Interviewer: The target is a DUF5615 domain-containing protein from Actinomycetota: MRFLIDEMFPPVACVRLGELGHDAVHVRDRGVEACPDQDVAAVAAREGRVLVTENVKDFAAERDLVVVCVLKSRLPAQGMGPHLADLLDGWASANSQPYVGLHWPKTSG

The starting antibody Fv, numbered sequentially along each chain, is: VH: QVQLVQSGAEVKKPGASVKVSCKAFGYTFTNSLMHWVRQAPGQGLEWVGWIKPGGSATRYAQKFQGRVTMTRDTSISTAYMELSRLRSDDTAVYYCARPDISDDGISVSWGQGTMVTVSS VL: DIQMTQSPSSVSASVGDRVTIACQASQYISNLLNWYQQRPGKAPQLLIYAASKLYSGVPSRFSGSGSGTDFTLTINSLQPEDFATYYCQQVRGTPLTFGGGTKLEIK

This is the structural model for those sequences.
């Protein structure tokens, strides 16, 4: 699956996602880190990427995006990047054709 | 660092199967994938596939699909790669490799390699 | 699949020389590239990850550069222990393909 990882998550998540067979980029790799949400959304839409973010409210009005909502507080503090990647891999396996809109993958703790 | 210790060299005939083991030492089992990479004599490195911790999920390079099976036994911290219907061009050193991905960076541990020779 | 083209296939050099090895990906891989050193009869060892990050304990005479599709490993002031074969590997996505290798030989 193709992902865009928002700035609140570690870029190393993209390394683990690549290892698992996904195409993932971080907003830093697209020059939109610390940019307005519309710039982030434009990259995701242009590249056909699932946006992964904690900021649900900022993207709730986006009509063209698949958005996966993950709270940092629901991820382990150690190895957050790899744990996020494993969560997204599991979600992608269960959602091969995700509907446009917001998704909340189940965290294990 | 983890140490990876592989099983000994094997000599097989065409059409047989081989099962190579890779045992991890030096820490508790983690979420890291175990990769297998082979190298024919005098040739480059070729990625074979990986297996997840817990043993249920694998990914294989297409050329090995249908002939390779990767398993693991977490009770003894050991991963296995089995290659069936062996051909002479399967003669290679087979390595296990384990990337460890943390928020601080990446390391890669390698086994010592297992020579598999396929000859009539 | 992402093909990795590595050049040259071999190079002869003297101790103290500067050596440059190139690696090209068939499609965009960002900075998701590793470099390995393999000494004869030994397993590969990580030198560089993320195209330019030196792995712990690797001497500073090694450096990596590049992003996208074109990458370079440079060895400054070549030492006797550097005579080995070098491989790049893309880690953008499976299969995690390697370059064909560059054998560095003493002149």
């Amino acid at each position: 699956m193709r992902f865009l990882i928002d700035e609140m998550f570690p870029p190393v998540a993209c390394v683990r996602l690549g290892e698992l067979g996904h195409d993932a980029v971080h907003v830093r790799d697209r020059g939109v880190e610390a940019c307005p949400d519309q710039d982030v959304a434009a990259v995701a839409a242009r590249e056909g990427r699932v946006l992964v973010t904690e900021n649900v409210k900022d993207f709730a009005a986006e009509r063209d995006l698949v958005v996966v909502c993950v709270l940092k507080s629901r991820l382990p503090a150690q190895g957050m990047g790899p744990h996020l990647a494993d969560l997204l891999d599991g979600w992608a396996s269960a959602n091969s054709q995700p509907y446009v809109g917001l998704h909340w993958p189940k965290t294990s703790g | 660092q983890v140490q990876l210790v592989q099983s000994g060299a094997e000599v097989k005939k065409p059409g047989a199967s081989v099962k190579v083991s890779c045992k991890a030492f030096g820490y508790t089992f983690t979420n890291s994938l175990m990769h297998w990479v082979r190298q024919a004599p005098g040739q480059g490195l070729e990625w074979v596939g990986w297996i997840k911790p817990g043993g249920s999920a694998t990914r294989y390079a297409q050329k090995f699909q249908g002939r390779v099976t990767m398993t693991r036994d977490t009770s003894i911290s050991t991963a296995y790669m089995e290659l069936s219907r062996l051909r002479s061009d399967d003669t290679a050193v087979y390595y296990c490799a384990r990337p460890d991905i943390s928020d601080d960076g990446i390391s890669v541990s390698w086994g010592q390699g297992t020579m598999v020779t396929v000859s009539s | 699949d992402i093909q990795m083209t590595q050049s040259p296939s071999s190079v002869s050099a003297s101790v103290g020389d500067r050596v440059t090895i190139a690696c090209q990906a068939s499609q965009y891989i960002s900075n998701l590239l590793n470099w390995y050193q393999q000494r004869p009869g030994k397993a590969p060892q990580l030198l560089i990850y993320a195209a330019s990050k030196l792995y712990s304990g690797v001497p500073s005479r090694f450096s990596g550069s590049g992003s996208g599709t074109d990458f370079t490993l440079t060895i400054n002031s070549l030492q006797p222990e550097d005579f080995a074969t070098y491989y790049c590997q893309q880690v953008r996505g499976t299969p995690l393909t390697f370059g064909g290798g560059t054998k560095l030989e003493i002149k």

Designer: Every structure and binding outcome here is a prediction, with no experiment behind it.

Interviewer: Does combining VH I101L and D103N with VL L96K damage the interface?

Designer: Yes, binding is predicted to suffer, so the starting sequence remains the working design. VH Leu101 loses target Val12, and VH Asn103 trades hydrogen bonds to the target's Met80 and Gly81 backbone for one to Ala77. VL Lys96 bonds to the backbone of target Gly18 and Glu19, apparently without making up the difference.

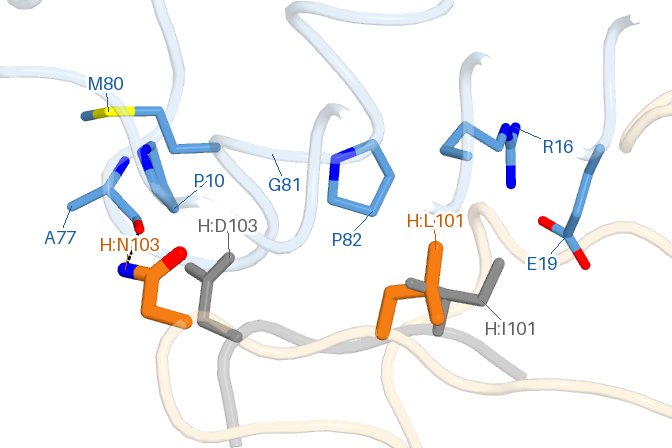
VH D103N and I101L near target Arg16, Ala77, Met80 and Gly81, with old side chains gray, new ones orange and target residues blue. Each close-up shows one of several predicted models, with close polar atoms joined by dashes; only those that persist from model to model count as bonds in the text.

Interviewer: Does binding get worse or better with VH L33Q, S102M and D103Y?

Designer: Far worse, by prediction, and no reliable pose emerges. VH Leu33 normally rests against target Arg16, Glu19 and Leu20, while VH Asp103 holds the target's Gly79 to Gly81 stretch. Disturbing both patches may be too much.

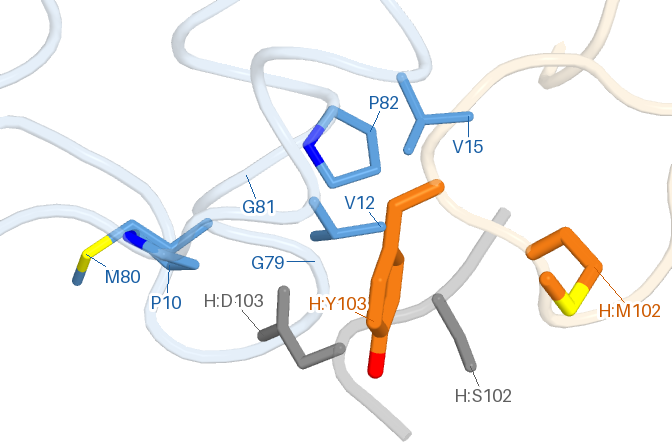
VH D103Y and S102M, overlaid on the working design's pose, near target Val12 and Gly79 to Pro82.

Interviewer: Would you expect VL S30T and L32Y to help the antibody engage?

Designer: Yes, I expect them to help, and this becomes the working design. Where VL Leu32 only grazes target Val15, tyrosine covers Cys14 and Val15 and hydrogen-bonds to Asp29 and the Ala24 backbone. A ring tipped with a hydroxyl seems suited to this nonpolar patch with polar neighbours. VL Thr30 also settles against target Asp29.

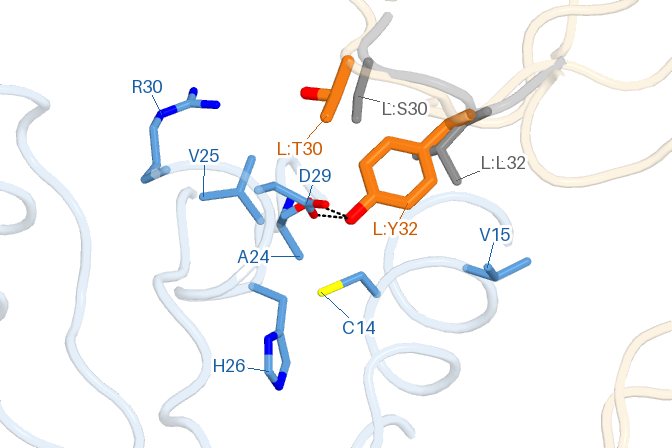
VL L32Y and S30T with target Cys14, Val15, Ala24 and Asp29.

Interviewer: Do VH I101V and S102T with VL R92L make it a weaker binder?

Designer: Yes, it is predicted to be much weaker, with no trustworthy pose. Leucine cannot keep the salt bridge from VL Arg92 to target Asp23, and the shorter VH Val101 may reach the helix around target Val15 less well.

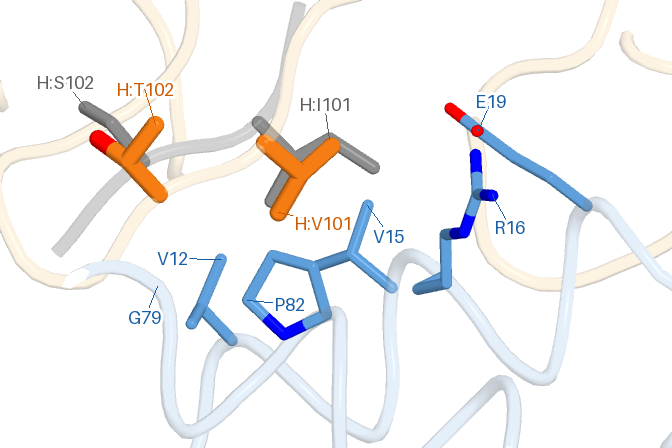
VH I101V and S102T near target Val12, Val15 and Arg16.

Interviewer: Is it a worse binder than the working design after VH S102V and VL T94N?

Designer: Yes, its modelled binding is worse. VL Asn94 stays against target Gly21 and adds a hydrogen bond to the Glu19 backbone, but VH Val102 makes no lasting contact. Elsewhere, VH Arg59 and Asp103 lose bonds to target Leu20 and Gly79, which may outweigh the gain.

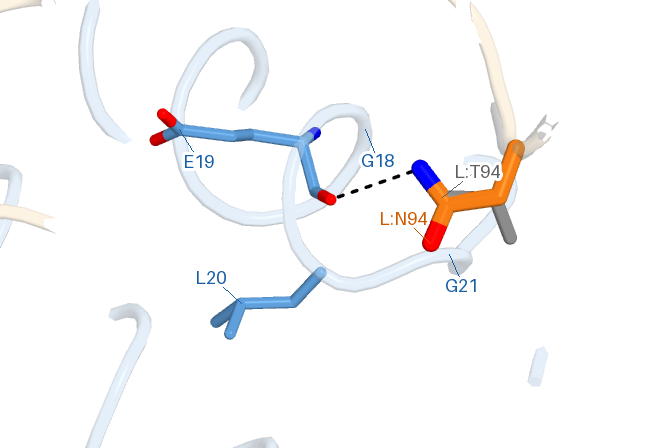
VL T94N beside target Gly18 to Gly21.

Interviewer: Do VH L33Y and H35N harm the interface?

Designer: Yes, predicted binding suffers badly, and the antibody cannot be placed with confidence. VH Leu33 and His35 both press on target Glu19, with the histidine also hydrogen-bonding to it. Tyrosine may crowd that spot, while asparagine may fall short of it.

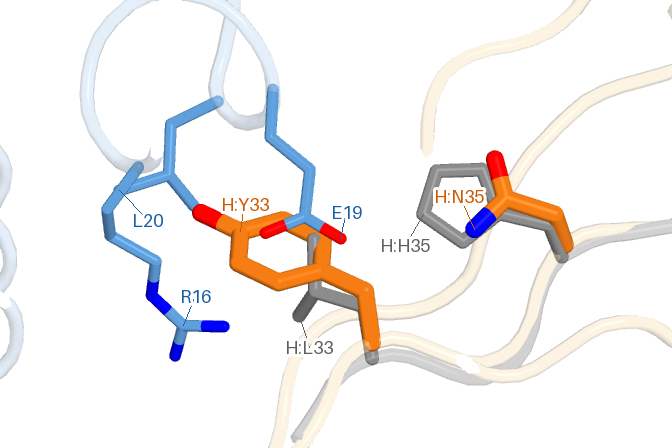
VH L33Y and H35N, overlaid on the working design's pose, with target Arg16, Glu19 and Leu20.

Interviewer: Is binding worse or better with VH S102T plus VL T30N and L96V?

Designer: Worse, the prediction says. VL Asn30 gives up threonine's contact with target Asp29, and VL Tyr32 loses its hydrogen bond there, suggesting that this edge loosens. VL Val96 loses leucine's faint contacts, while VH Thr102 skims target Val12 just as serine does.

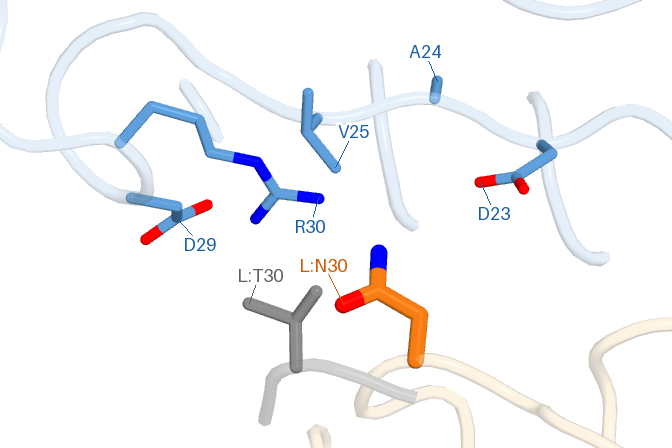
VL T30N near target Asp23 to Val25 and Asp29.

Interviewer: Should VH S32T and S102Y with VL Y28S help engagement?

Designer: No, they are expected to hinder it. Both VH positions stay marginal, and VL Ser28 loses only a glancing touch on target Arg30. The contacts don't explain this result.

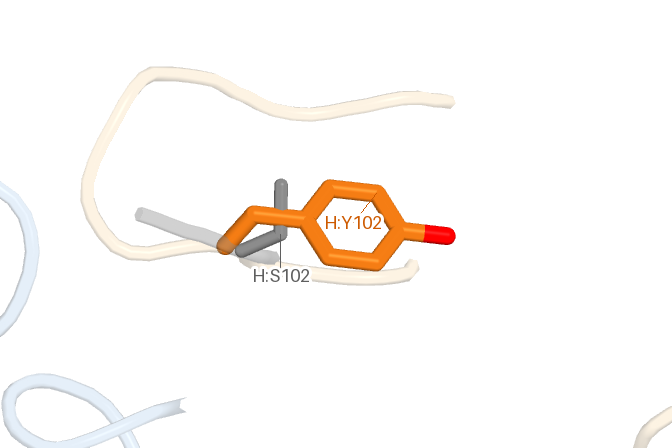
VH S102Y, with no target residue close enough to draw.

Interviewer: Do VH H35R and VL T94N weaken binding?

Designer: Yes, it is computed to be far weaker, with no dependable pose. The earlier design with VL T94N still has one, so suspicion falls on VH H35R. Although arginine complements the charge of target Glu19, it may be too long for histidine's space.

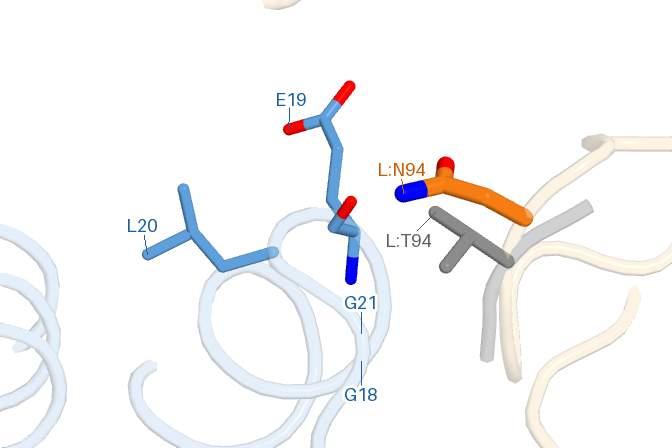
VL T94N with target Gly18, Glu19, Leu20 and Gly21.

Interviewer: Is the antibody a worse binder after VH L33R and VL Y28E?

Designer: Yes, it is predicted to bind far worse. The pose is uncertain, so I can only infer why. VH Arg33 would replace a nonpolar contact with a positive charge near target Arg16. VL Tyr28 has little contact to lose, but its mutation could also contribute.

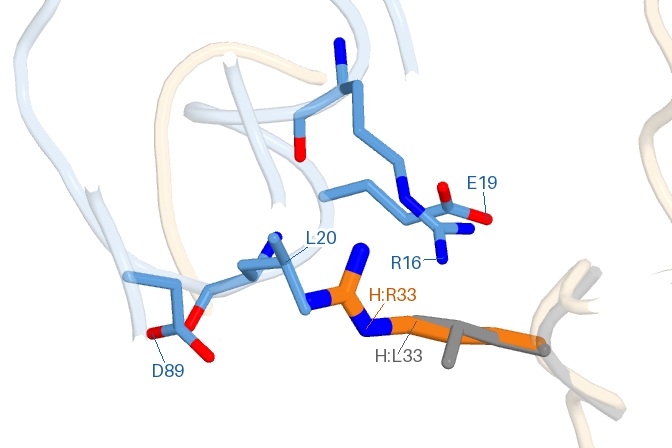
VH L33R, overlaid on the working design's pose, near target Arg16, Glu19, Leu20 and Asp89.

Interviewer: Do VH S32T and D103N with VL L96Q damage the interface?

Designer: Yes, modelled binding suffers. VH Asn103 leaves target Gly79 for Pro10 and Ala77, perhaps because a neutral amide suits the backbone NH groups around Gly79 less well than a carboxylate does. The other mutated positions stay peripheral, while VH His35 and VL Thr94 lose packing against target Glu19 and Gly21.

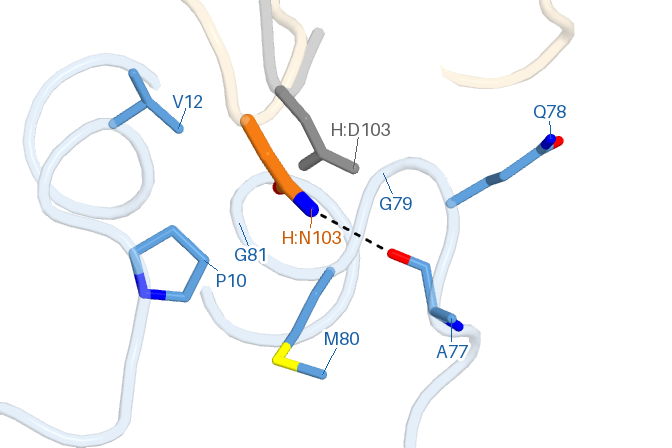
VH D103N near target Pro10 and Ala77 to Gly81.

Interviewer: Which way does binding go with VH W50F and VL V91L?

Designer: It is predicted to get far worse. VH Phe50 still lies against target Leu20 but lacks the ring NH through which tryptophan bonds to the Glu19 backbone. VL Leu91 makes only light contact, like valine. Contacts elsewhere with target Val15, Asp29 and Gly79 also go, so the whole fit may shift.

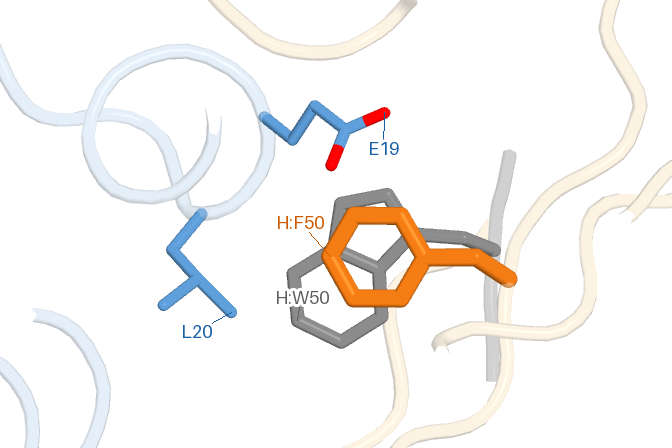
VH W50F beside target Glu19 and Leu20.

Interviewer: Would you expect VH P99L with VL T30S and T94I to help?

Designer: Yes, predicted engagement improves, and this becomes the working design. VH Leu99 and VL Ile94 both gain packing against target Glu19, plausibly because even a charged residue offers nonpolar carbons to cover. The restored VL Ser30 hydrogen-bonds to target Asp29, although the backbone of VH Asn31 loses its bond to target Arg16.

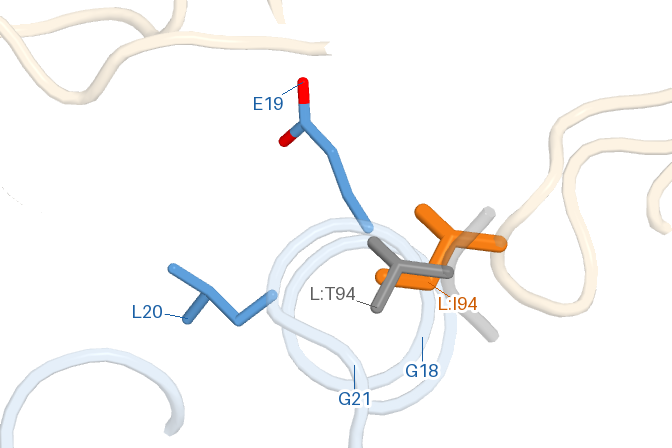
VL T94I beside target Gly18 to Gly21.

Interviewer: Do VH D103T and I106Y make it a weaker binder?

Designer: Yes, weaker by prediction. VH Asp103 bonds to the backbone of target Gly79, Met80 and Gly81, and threonine keeps none of those bonds. VH Tyr106 meets target Val15 as isoleucine does, with no new partner for its extra bulk.

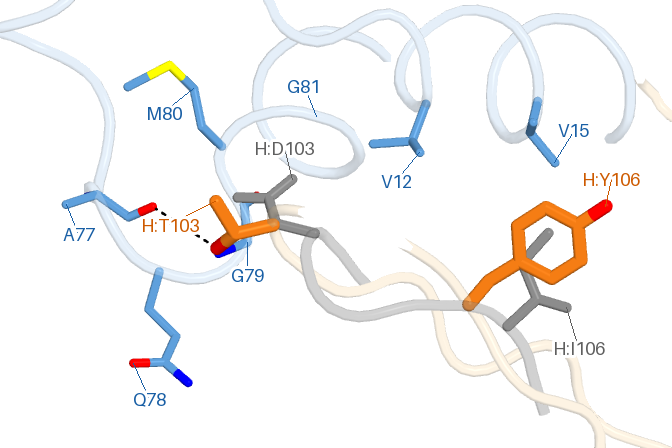
VH D103T and I106Y near target Val15 and Gly79 to Gly81.

Interviewer: Does it bind worse than the working design after VL V91L and G93L?

Designer: No, it is predicted to bind better, and both mutations join the working design. VL Gly93 hardly reaches the target, whereas leucine spreads over its Gly18, Gly21, His22 and Asp23. The target's glycines probably leave room for a large side chain. VL Leu91 keeps the contact with target Val15, VL Ile94 gains a backbone bond to target Gly18, and VH Ile101 reaches target Glu19. VL V91L is evidently tolerated here, which makes VH W50F the likelier cause of that earlier drop.

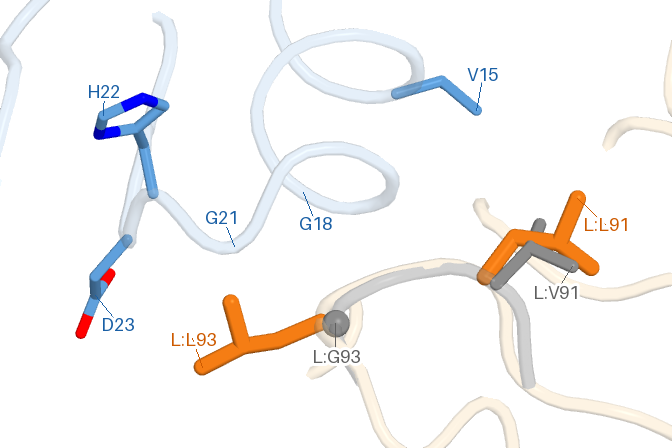
VL G93L and V91L with target Val15, Gly18 and Gly21 to Asp23.

Interviewer: Do VH L99Q and VL Y28H hurt the interface?

Designer: Yes, binding is expected to suffer. The polar VH Gln99 only brushes target Glu19, and VL His28 loses the contact that tyrosine now makes with target Asp29. VH Ile101 also trades target Arg16 and Glu19 for Val12, suggesting a looser fit around Glu19.

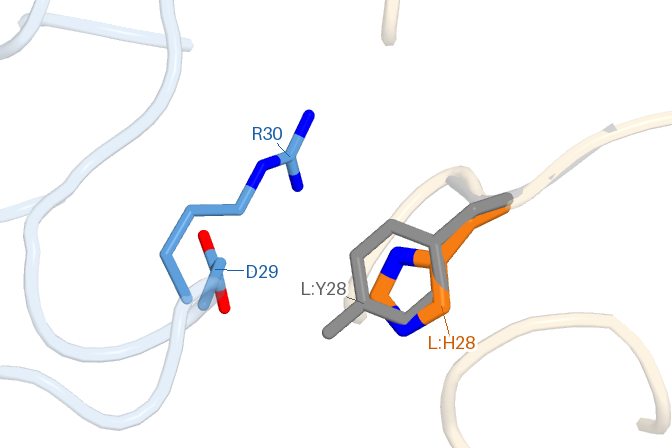
VL Y28H near target Asp29 and Arg30.

Interviewer: Does binding get worse or better with VH D103S and VL R92A?

Designer: Far worse, as modelled. VH Ser103 lets go of target Gly79 to Gly81, and VL Ala92 cannot form the salt bridge to target Asp23. VL Tyr32 also loses its bond to target Asp29. Removing separate polar anchors together may explain the size of the drop.

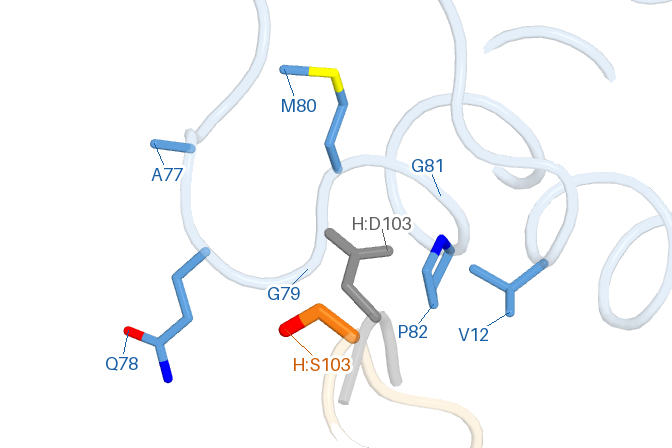
VH D103S near target Ala77 to Pro82.

Interviewer: Should VH I101L with VL R92Q and I94L help it engage?

Designer: No, they are predicted to hinder engagement. VL Gln92 hydrogen-bonds to target Asp23 and Ala24 but forfeits the charge pairing. VH Leu101 loses target Glu19, and VL Leu94 loses the backbone bond to target Gly18. Isoleucine's branching may fit better at both sites, though the effects aren't separated.

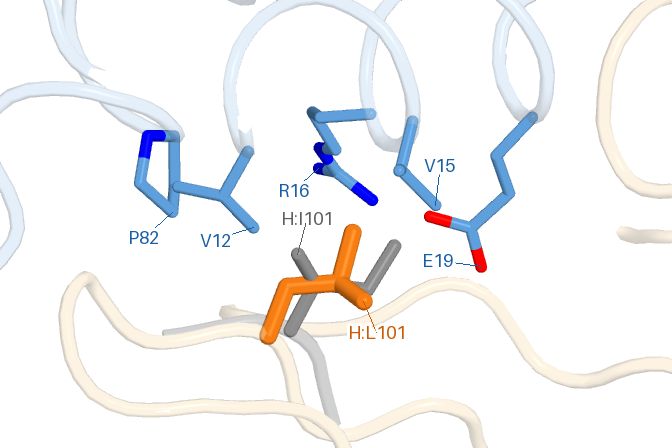
VH I101L near target Val15, Arg16 and Glu19.

Interviewer: Which design is best overall?

Designer: The one carrying VH P99L and VL L32Y, V91L, G93L and T94I, with VL position 30 back at serine. It is predicted to bind far better than the start, with a confidently modelled interface: VH: QVQLVQSGAEVKKPGASVKVSCKAFGYTFTNSLMHWVRQAPGQGLEWVGWIKPGGSATRYAQKFQGRVTMTRDTSISTAYMELSRLRSDDTAVYYCARLDISDDGISVSWGQGTMVTVSS VL: DIQMTQSPSSVSASVGDRVTIACQASQYISNYLNWYQQRPGKAPQLLIYAASKLYSGVPSRFSGSGSGTDFTLTINSLQPEDFATYYCQQLRLIPLTFGGGTKLEIK

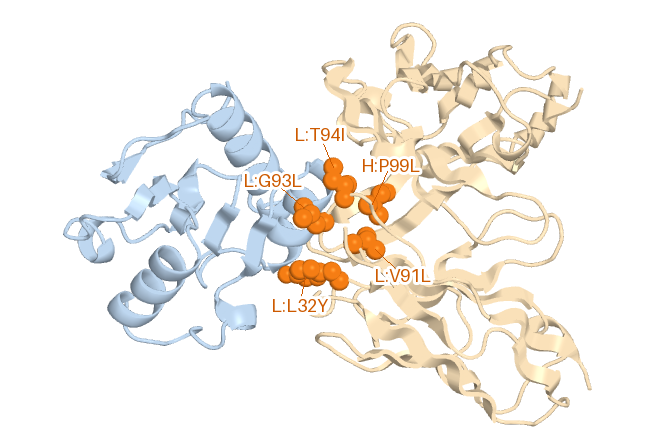
The final complex, with the target pale blue, the antibody pale orange and side chains that differ from the start as orange spheres.

Interviewer: What does this target want from a binder?

Designer: The predictions favor surrounding target Glu19 with hydrogen bonds from VH His35 and Trp50 and nonpolar packing from VH Leu33, Leu99 and Ile101 and VL Ile94. Nearby, they favor VL Leu91 on target Val15, VL Leu93 over target Gly18 and Gly21 to Asp23, and VL Tyr32 spanning target Val15 and Asp29. The charged anchors are VH Asp103, against the backbone of target Gly79 to Gly81, and VL Arg92, paired with target Asp23.

They disfavor designs that neutralize those anchors, put polar or aromatic residues at VH 33, or replace VH His35, Trp50 or Ile101. No design with a mutation at VH 102 or VL 96 improves either. Because the mutations come in groups, each preference for a single position remains an inference.